# A nanobody interface with a DUF3572 family protein

The target is a DUF3572 family protein from Ancylobacter: MLDPRPINRDRAEWIAIAVLGSIAKDPSRLERFLTVTGIAPRAVRVLADDERFLAGVVDYVAEDPALVAIILSELSLHPADLSMAQYALRKPKREEPSSNVVRLPIPPRRVK

The starting binder is a nanobody (VHH) of 119 residues: QVQLVESGGGLVQAGGSLRLSCGASGTFFSIGYVGWYRQASGKQRELVASIMSNGGTDYADSVKGRFTISRDNAKNTVYLQMNSLKPEDTAVYYCKAYILYDGELGAYWGQGTQVTVSS

Modelled complex:
Amino acid sequence: MLDPRPINRDRAEWIAIAVLGSIAKDPSRLERFLTVTGIAPRAVRVLADDERFLAGVVDYVAEDPALVAIILSELSLHPADLSMAQYALRKPKREEPSSNVVRLPIPPRRVK
Amino acid sequence: QVQLVESGGGLVQAGGSLRLSCGASGTFFSIGYVGWYRQASGKQRELVASIMSNGGTDYADSVKGRFTISRDNAKNTVYLQMNSLKPEDTAVYYCKAYILYDGELGAYWGQGTQVTVSS
């Protein structure tokens, strides 16, 4: 059992860039990607490090189990790595305070 | 913010026709794959027809010869022409599309449009 790595947005971006690279270097994978997404080839290079684009690339792969298997093998990644990248890149970039410790809602005051 | 909007649903007699449309609101986007799905009450959602950005189409066996999916690239709109409708076609119809908008790539679902085929 591999321990899941902590979610890290920088690591998620590195994984997504590597996933995009794995798609782009294989002509059949690239053609399918462009056909399904409708993206012009030039736009891929322009957007290659845009987090919103990269989030979509990871989501695209995650919907295709056969492609997931190929890419995980090529990149020597565990399925949990891809799932964590997908989750981390989907989070909004808004300023959110750290909330690991959710200050639970204080229960309504009891009638006393 | 990108929204898919389905239209064209409604009540129709068996043997009739409806044309569904799926379009994205907003500007500066491209639309890739579009799939029409349907979900009848109490059943799982199923793919009905799909069209790729290059025009390639696919159909569920239950609708072949009756439904036609088409794409108007100038309007970024996808249509589902539904002919020879049967009561079994009654469902909520959803479109799903891959869209690139403002640098964000995503797969989006519409809110759904009800198609009811009365006998």

The site is mostly helical. It takes in the target's F33 to T37, the loop residues G38 and I39, then L47 and a stretch from R52 to E63. The nanobody's CDR1 and CDR2 lie along the target's T35 to T37, while CDR3 reaches the rest. Numbering runs sequentially along each chain, without an antibody scheme.

Every structure here is computed, and every change in binding reflects how a model scores the predicted interface, with nothing measured. Each mutant is made from and compared with the template, the best design so far.

## CDR2 beside the target's T35

The swaps N54->D and G56->S, both in CDR2, give a higher predicted affinity than the starting design. The binder's N54 packs against the target's T35, whereas D54, similar in shape but negatively charged, only grazes it. Binder position 56 has no lasting contact as glycine or serine. The contacts do not explain the gain, and neither swap can be credited alone. Both enter the template.

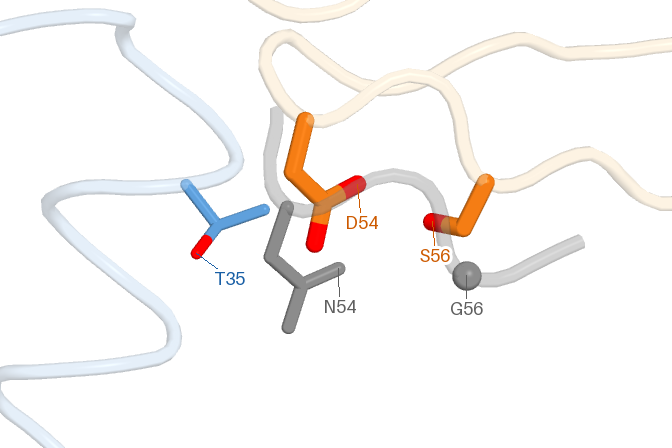
N54->D and G56->S near the target's T35, with old side chains in gray, new ones in orange and target residues in blue. These views use one predicted model apiece and draw its polar contacts as dashes; the discussion ignores those that don't recur across predictions.

## CDR1 and the CDR3 turn

With F29->I in CDR1 and D102->G in CDR3, the mutant scores above the template. Neither residue at binder position 29 holds a steady contact. D102 has a salt bridge and a backbone hydrogen bond to the target's R52, and glycine keeps only the latter. The pose shifts, and the binder's S30 gains a hydrogen bond to the backbone of the target's G38. A more flexible turn may let the nanobody settle better, though F29->I could also contribute. Both swaps are carried forward.

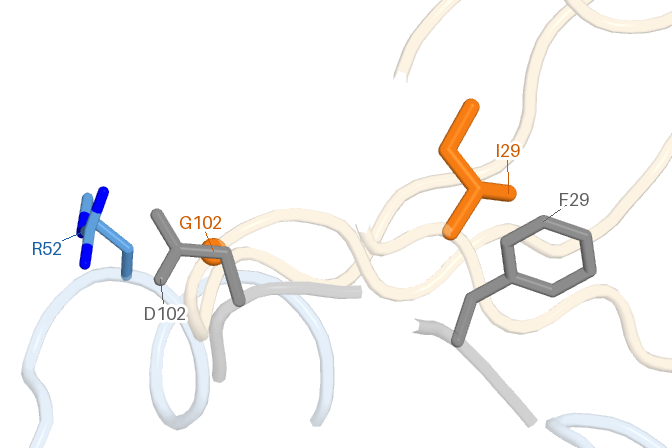
D102->G and F29->I, shown with the target's R52.

## CDR3 at the hydrophobic patch

Predicted affinity is far lower for L105->H with G106->E, and the model cannot place this mutant reliably. In the template, L105 rests on the target's F33, T37, F53 and G56 and hydrogen-bonds through its backbone to the target's R90, which the binder's G106 just brushes. A polar histidine probably suits this largely hydrophobic patch poorly, although the glutamate may share the blame.

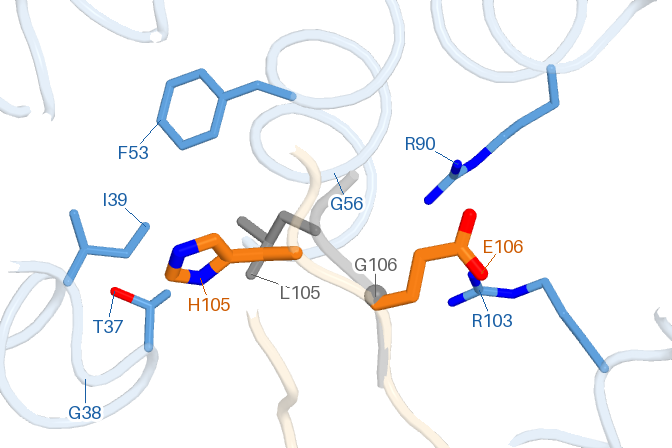
L105->H and G106->E laid onto the template's pose, with the target's T37, I39, F53, G56 and R90 among the residues drawn.

## The edge of CDR2

The single swap D54->Y is inferior by the score. Aspartate skims the target's T35, and tyrosine skims both T35 and I39 without packing on either. The binder's neighboring S53 also loses its backbone-to-backbone hydrogen bond with T35. The ring seems to add bulk without finding a surface to rest on, so D54 stays.

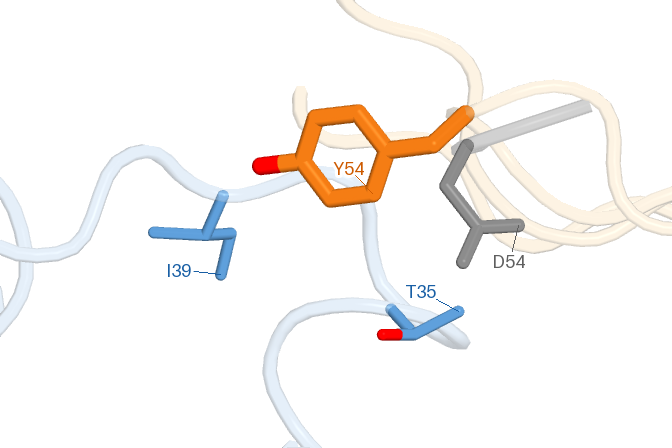
D54->Y beside the target's T35 and I39.

## CDR3 along the helix

Y98->W, in CDR3, makes the predicted affinity higher. The tyrosine packs on the target's V36, T37 and Y60 and hydrogen-bonds to E63. Tryptophan gives up that bond and the T37 contact, but lies against V36, D59, Y60 and E63, while the binder's L105 gains packing on the target's I39. Since this swap comes alone, the gain belongs to it. The likely reason is that a broader ring covers more of the helix, which outweighs one polar bond. W98 joins the template.

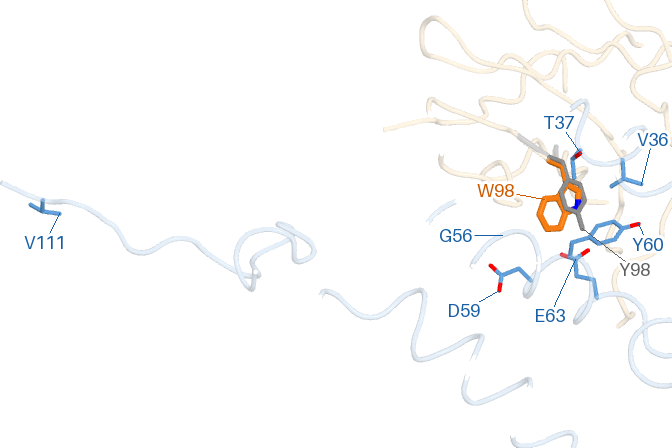
Y98->W among target residues including V36, T37, D59, Y60 and E63.

The mutant G106->A scores about level with the template. Alanine, like glycine, makes only glancing contact with the target's R90. The binder's L105 gains a backbone hydrogen bond with the target's R52, to no evident benefit. A methyl group appears to be tolerated here, but the template keeps G106.

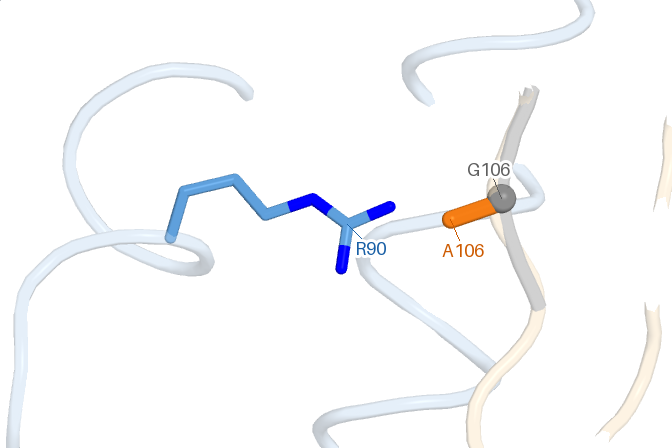
G106->A next to the target's R90.

## The loops around the target's T35 to G38

Pairing G32->D in CDR1 with S53->D in CDR2 scores far below the template. No reliable binding pose emerges. In the template, the binder's G32 lightly touches the target's T35, V36, T37 and G38, and S53 makes hydrogen bonds to the backbone of T35. Two carboxylates so near the target's backbone could be both crowded and repelled by its carbonyl oxygens.

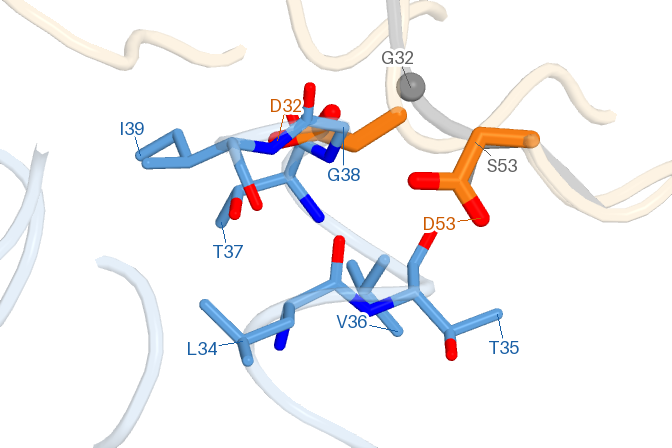
G32->D and S53->D laid onto the template's pose, along the target's L34 to I39.

G32->F with L105->Y is far inferior by the score, and its placement is also uncertain. The first swap puts a ring where the binder has no side chain beside the target's T35 to G38. The second brings a larger, hydroxyl-bearing residue to the patch around the target's F33, I39 and F53. Either could obstruct the fit.

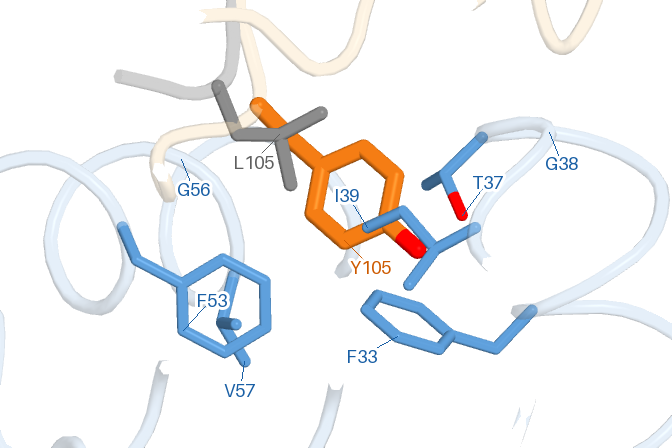
L105->Y laid onto the template's pose, with target residues including F33, T37, I39 and F53.

For G32->Q with W98->Y, predicted affinity is far lower. The model finds no dependable arrangement for the pair. Restoring tyrosine undoes the earlier gain along the target's D59 to E63, but designs with Y98 dock well enough when G32 is present. Suspicion therefore falls mainly on the glutamine, which may lack room against the target's T35 to G38.

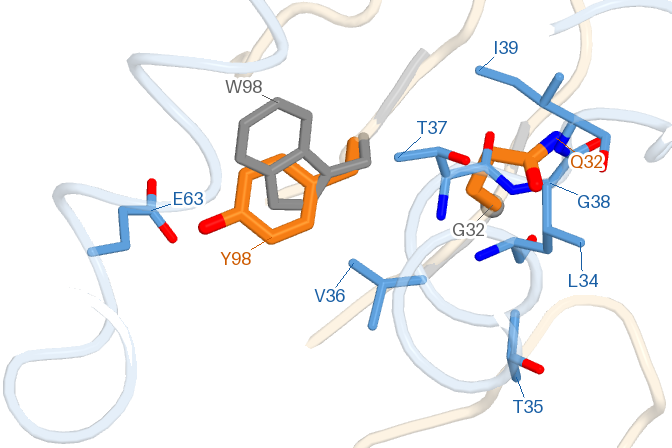
W98->Y and G32->Q laid onto the template's pose, with the target's L34 to I39 and E63.

## Contacts with the target's V36 and R90

The mutant carrying Y33->W in CDR1 and E104->Q in CDR3 scores below the template. Tryptophan keeps the tyrosine's packing and backbone hydrogen bond with the target's V36. Glutamine still leans on the target's R52 but, being neutral, cannot form the glutamate's salt bridge with R90.

The binder's L105 gains packing on the target's V57 but loses its bond to R90, and S53 loses its backbone pairing with the target's T35. The weakened hold on R90 is a plausible cause, though the tryptophan may contribute.

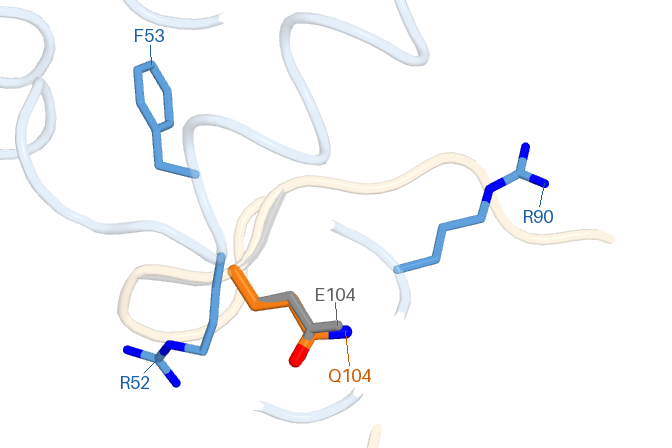
E104->Q with the target's R52, F53 and R90.

## Side chains facing the target's backbone

G32->S with S53->T is far inferior by the score. Serine at binder position 32 makes the same light contacts as glycine with the target's T35 to G38. Threonine at 53 loses both kinds of hydrogen bond to T35 and hardly reaches it, and the binder's S30 lets go of the target's G38. Even small additions appear to disturb this close fit, although the two effects cannot be separated.

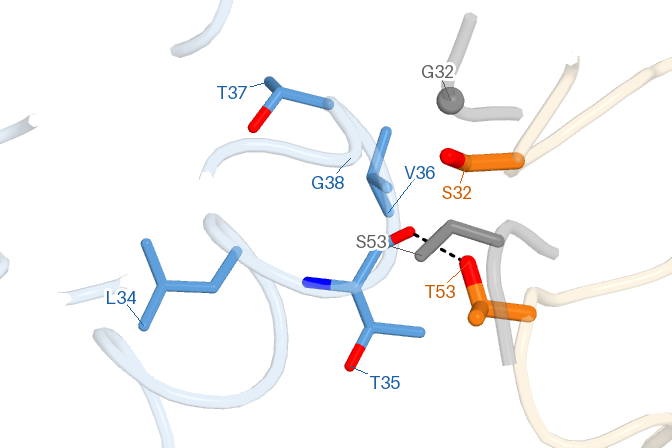
G32->S and S53->T along the target's L34 to G38.

S30->H together with W98->R brings a far lower predicted affinity. Histidine keeps the serine's hydrogen bond to the target's G38 and adds packing there. Arginine forms a salt bridge with the target's E63 and still lies on Y60, but lacks the tryptophan's packing on V36, D59 and E63.

The binder's E104 and L105 also lose their bonds to the target's R90, and L105 leaves I39. The pattern suggests that a charge pair is a poor substitute for the broad ring, with the histidine's share unknown.

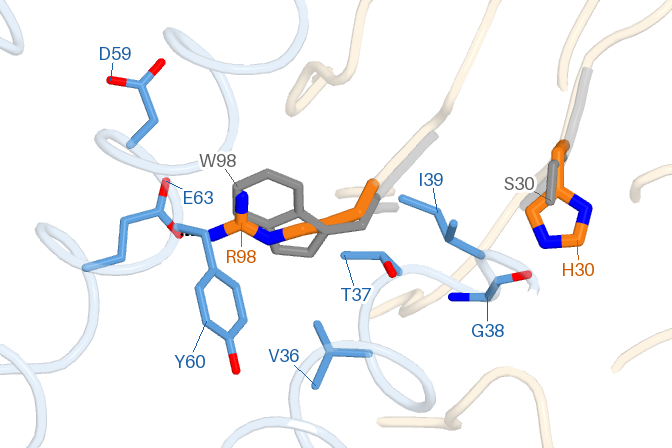
W98->R and S30->H with target residues including V36, G38, D59, Y60 and E63.

## Around the target's F53

The combination of D54->N and L105->F scores below the template. Asparagine, like aspartate, only grazes the target's T35. Phenylalanine keeps all of the leucine's contacts and adds the target's V57, but the binder's adjacent E104 loses both its packing on the target's R52 and its salt bridge with R90. The ring may fit the patch at its neighbor's expense. Reversing the earlier swap at 54 could also cost something.

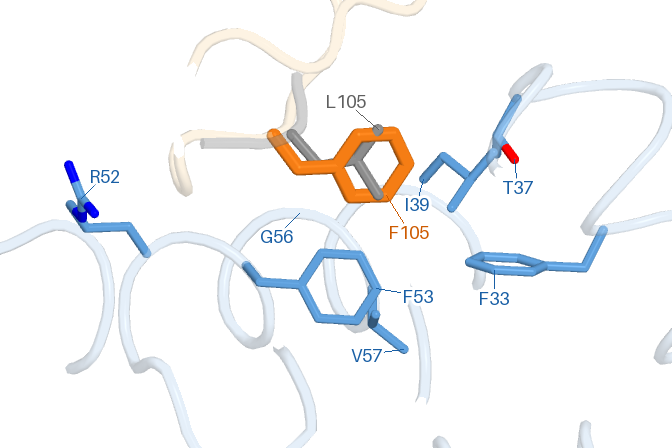
L105->F among target residues including F33, T37, I39, F53 and V57.

With G32->Y in CDR1 and G103->L in CDR3, predicted affinity is far lower. Where the glycine brushes the target's T35 to G38, tyrosine packs on G38. Leucine keeps G103's backbone hydrogen bond with the target's F53 and adds packing on D50. The binder's W98 and L105 also gain contacts, with the target's T37 and V57 respectively.

However, the binder's S30, Y33 and S53 lose hydrogen bonds to the backbone of the target's G38, V36 and T35. The tyrosine probably wedges these loops away, and the extra packing does not compensate.

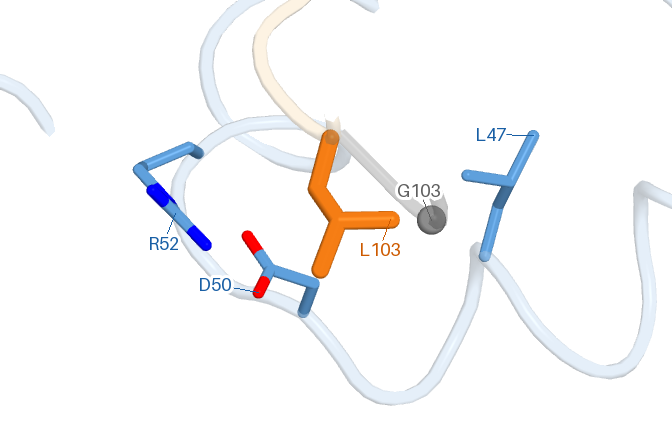
G103->L with the target's L47, D50 and R52.

## CDR1 and CDR3 on either side of the target's T37

G32->L with W98->K scores far below the template. The model cannot settle on a pose. Lysine could in principle pair with the target's E63, but it lacks the flat face that tryptophan lays on V36 and Y60. Leucine, meanwhile, adds bulk beside the target's T35 to G38, so both swaps are plausible causes.

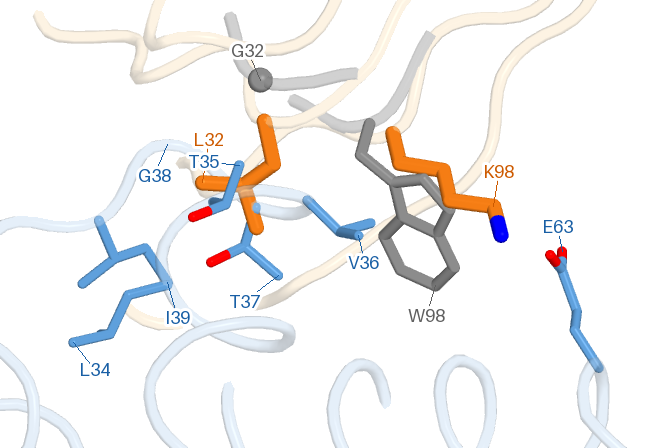
W98->K and G32->L laid onto the template's pose, with the target's L34 to I39 and E63.

When G32->L is paired with L100->T, the mutant is far inferior by the score. Again there is no trustworthy pose. The binder's L100 normally sits on the target's I39 and L47, and a shorter, more polar threonine would probably cover them less well. Because every mutant that replaces G32 fares badly, this one says little about position 100 itself.

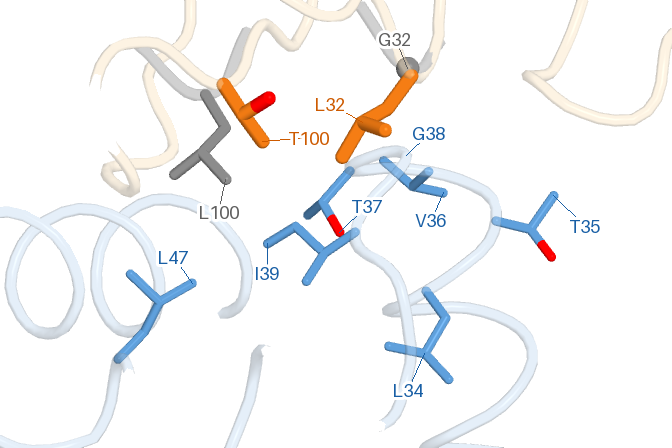
G32->L and L100->T laid onto the template's pose, with the target's L34 to I39 and L47.

I31->V, in CDR1, leaves predicted affinity essentially unchanged. Isoleucine skims the target's T37 and G38, and the smaller valine only T37. The binder's S53 loses its backbone pairing with the target's T35 at no clear cost, so that bond alone is unlikely to explain the drops in other mutants. The template keeps I31.

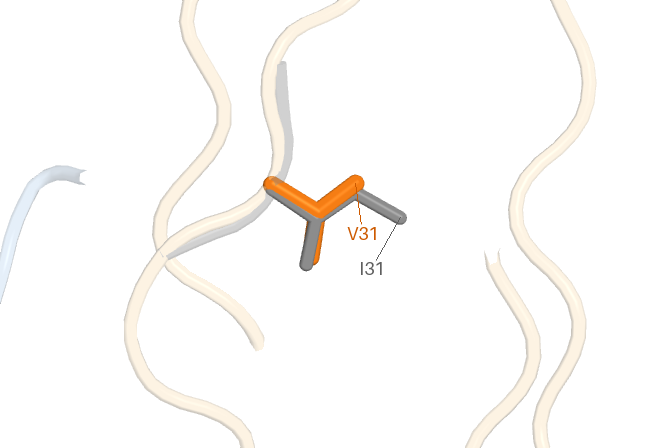
I31->V, with no target residue near enough to be drawn.

## What the target wants from a binder

The best design carries F29->I, N54->D, G56->S, Y98->W and D102->G. It scores far above the starting nanobody, and its interface is predicted with confidence.

Its sequence is: QVQLVESGGGLVQAGGSLRLSCGASGTFISIGYVGWYRQASGKQRELVASIMSDGSTDYADSVKGRFTISRDNAKNTVYLQMNSLKPEDTAVYYCKAWILYGGELGAYWGQGTQVTVSS

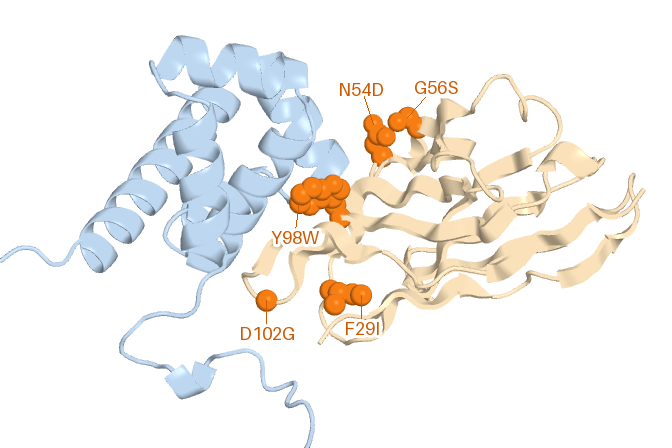
The whole final complex, with the target in pale blue, the binder in pale orange and side chains that differ from the start as orange spheres.

The predictions favor a CDR3 that covers the target with well-fitted hydrophobic side chains. The clearest preference is for tryptophan at binder position 98, lying on the target's V36, D59, Y60 and E63. L105 fills the patch formed by the target's F33, T37, I39, F53 and G56, and L100 covers the target's I39 and L47. Around this core, the binder's K96 and E104 form salt bridges with the target's E63 and R90, and G103 pairs with the backbone of the target's F53.

In CDR1 and CDR2, the predictions favor a close approach to the target's backbone. The binder's S30, Y33 and S53 hydrogen-bond to the target's G38, V36 and T35, while M52 packs on T35 and V36. Glycine at binder position 32 appears to leave the room this requires, although every replacement comes with a second swap.

The predictions argue against any side chain at 32, replacing the serine at 53, tyrosine at 54, a basic residue at 98, loss of the charge at 104, and polar or larger residues at 105. Of these, only tyrosine at 54 is tested alone. An added contact or salt bridge is no guarantee of a higher predicted affinity, since several mutants gain one while loosening the rest of the interface.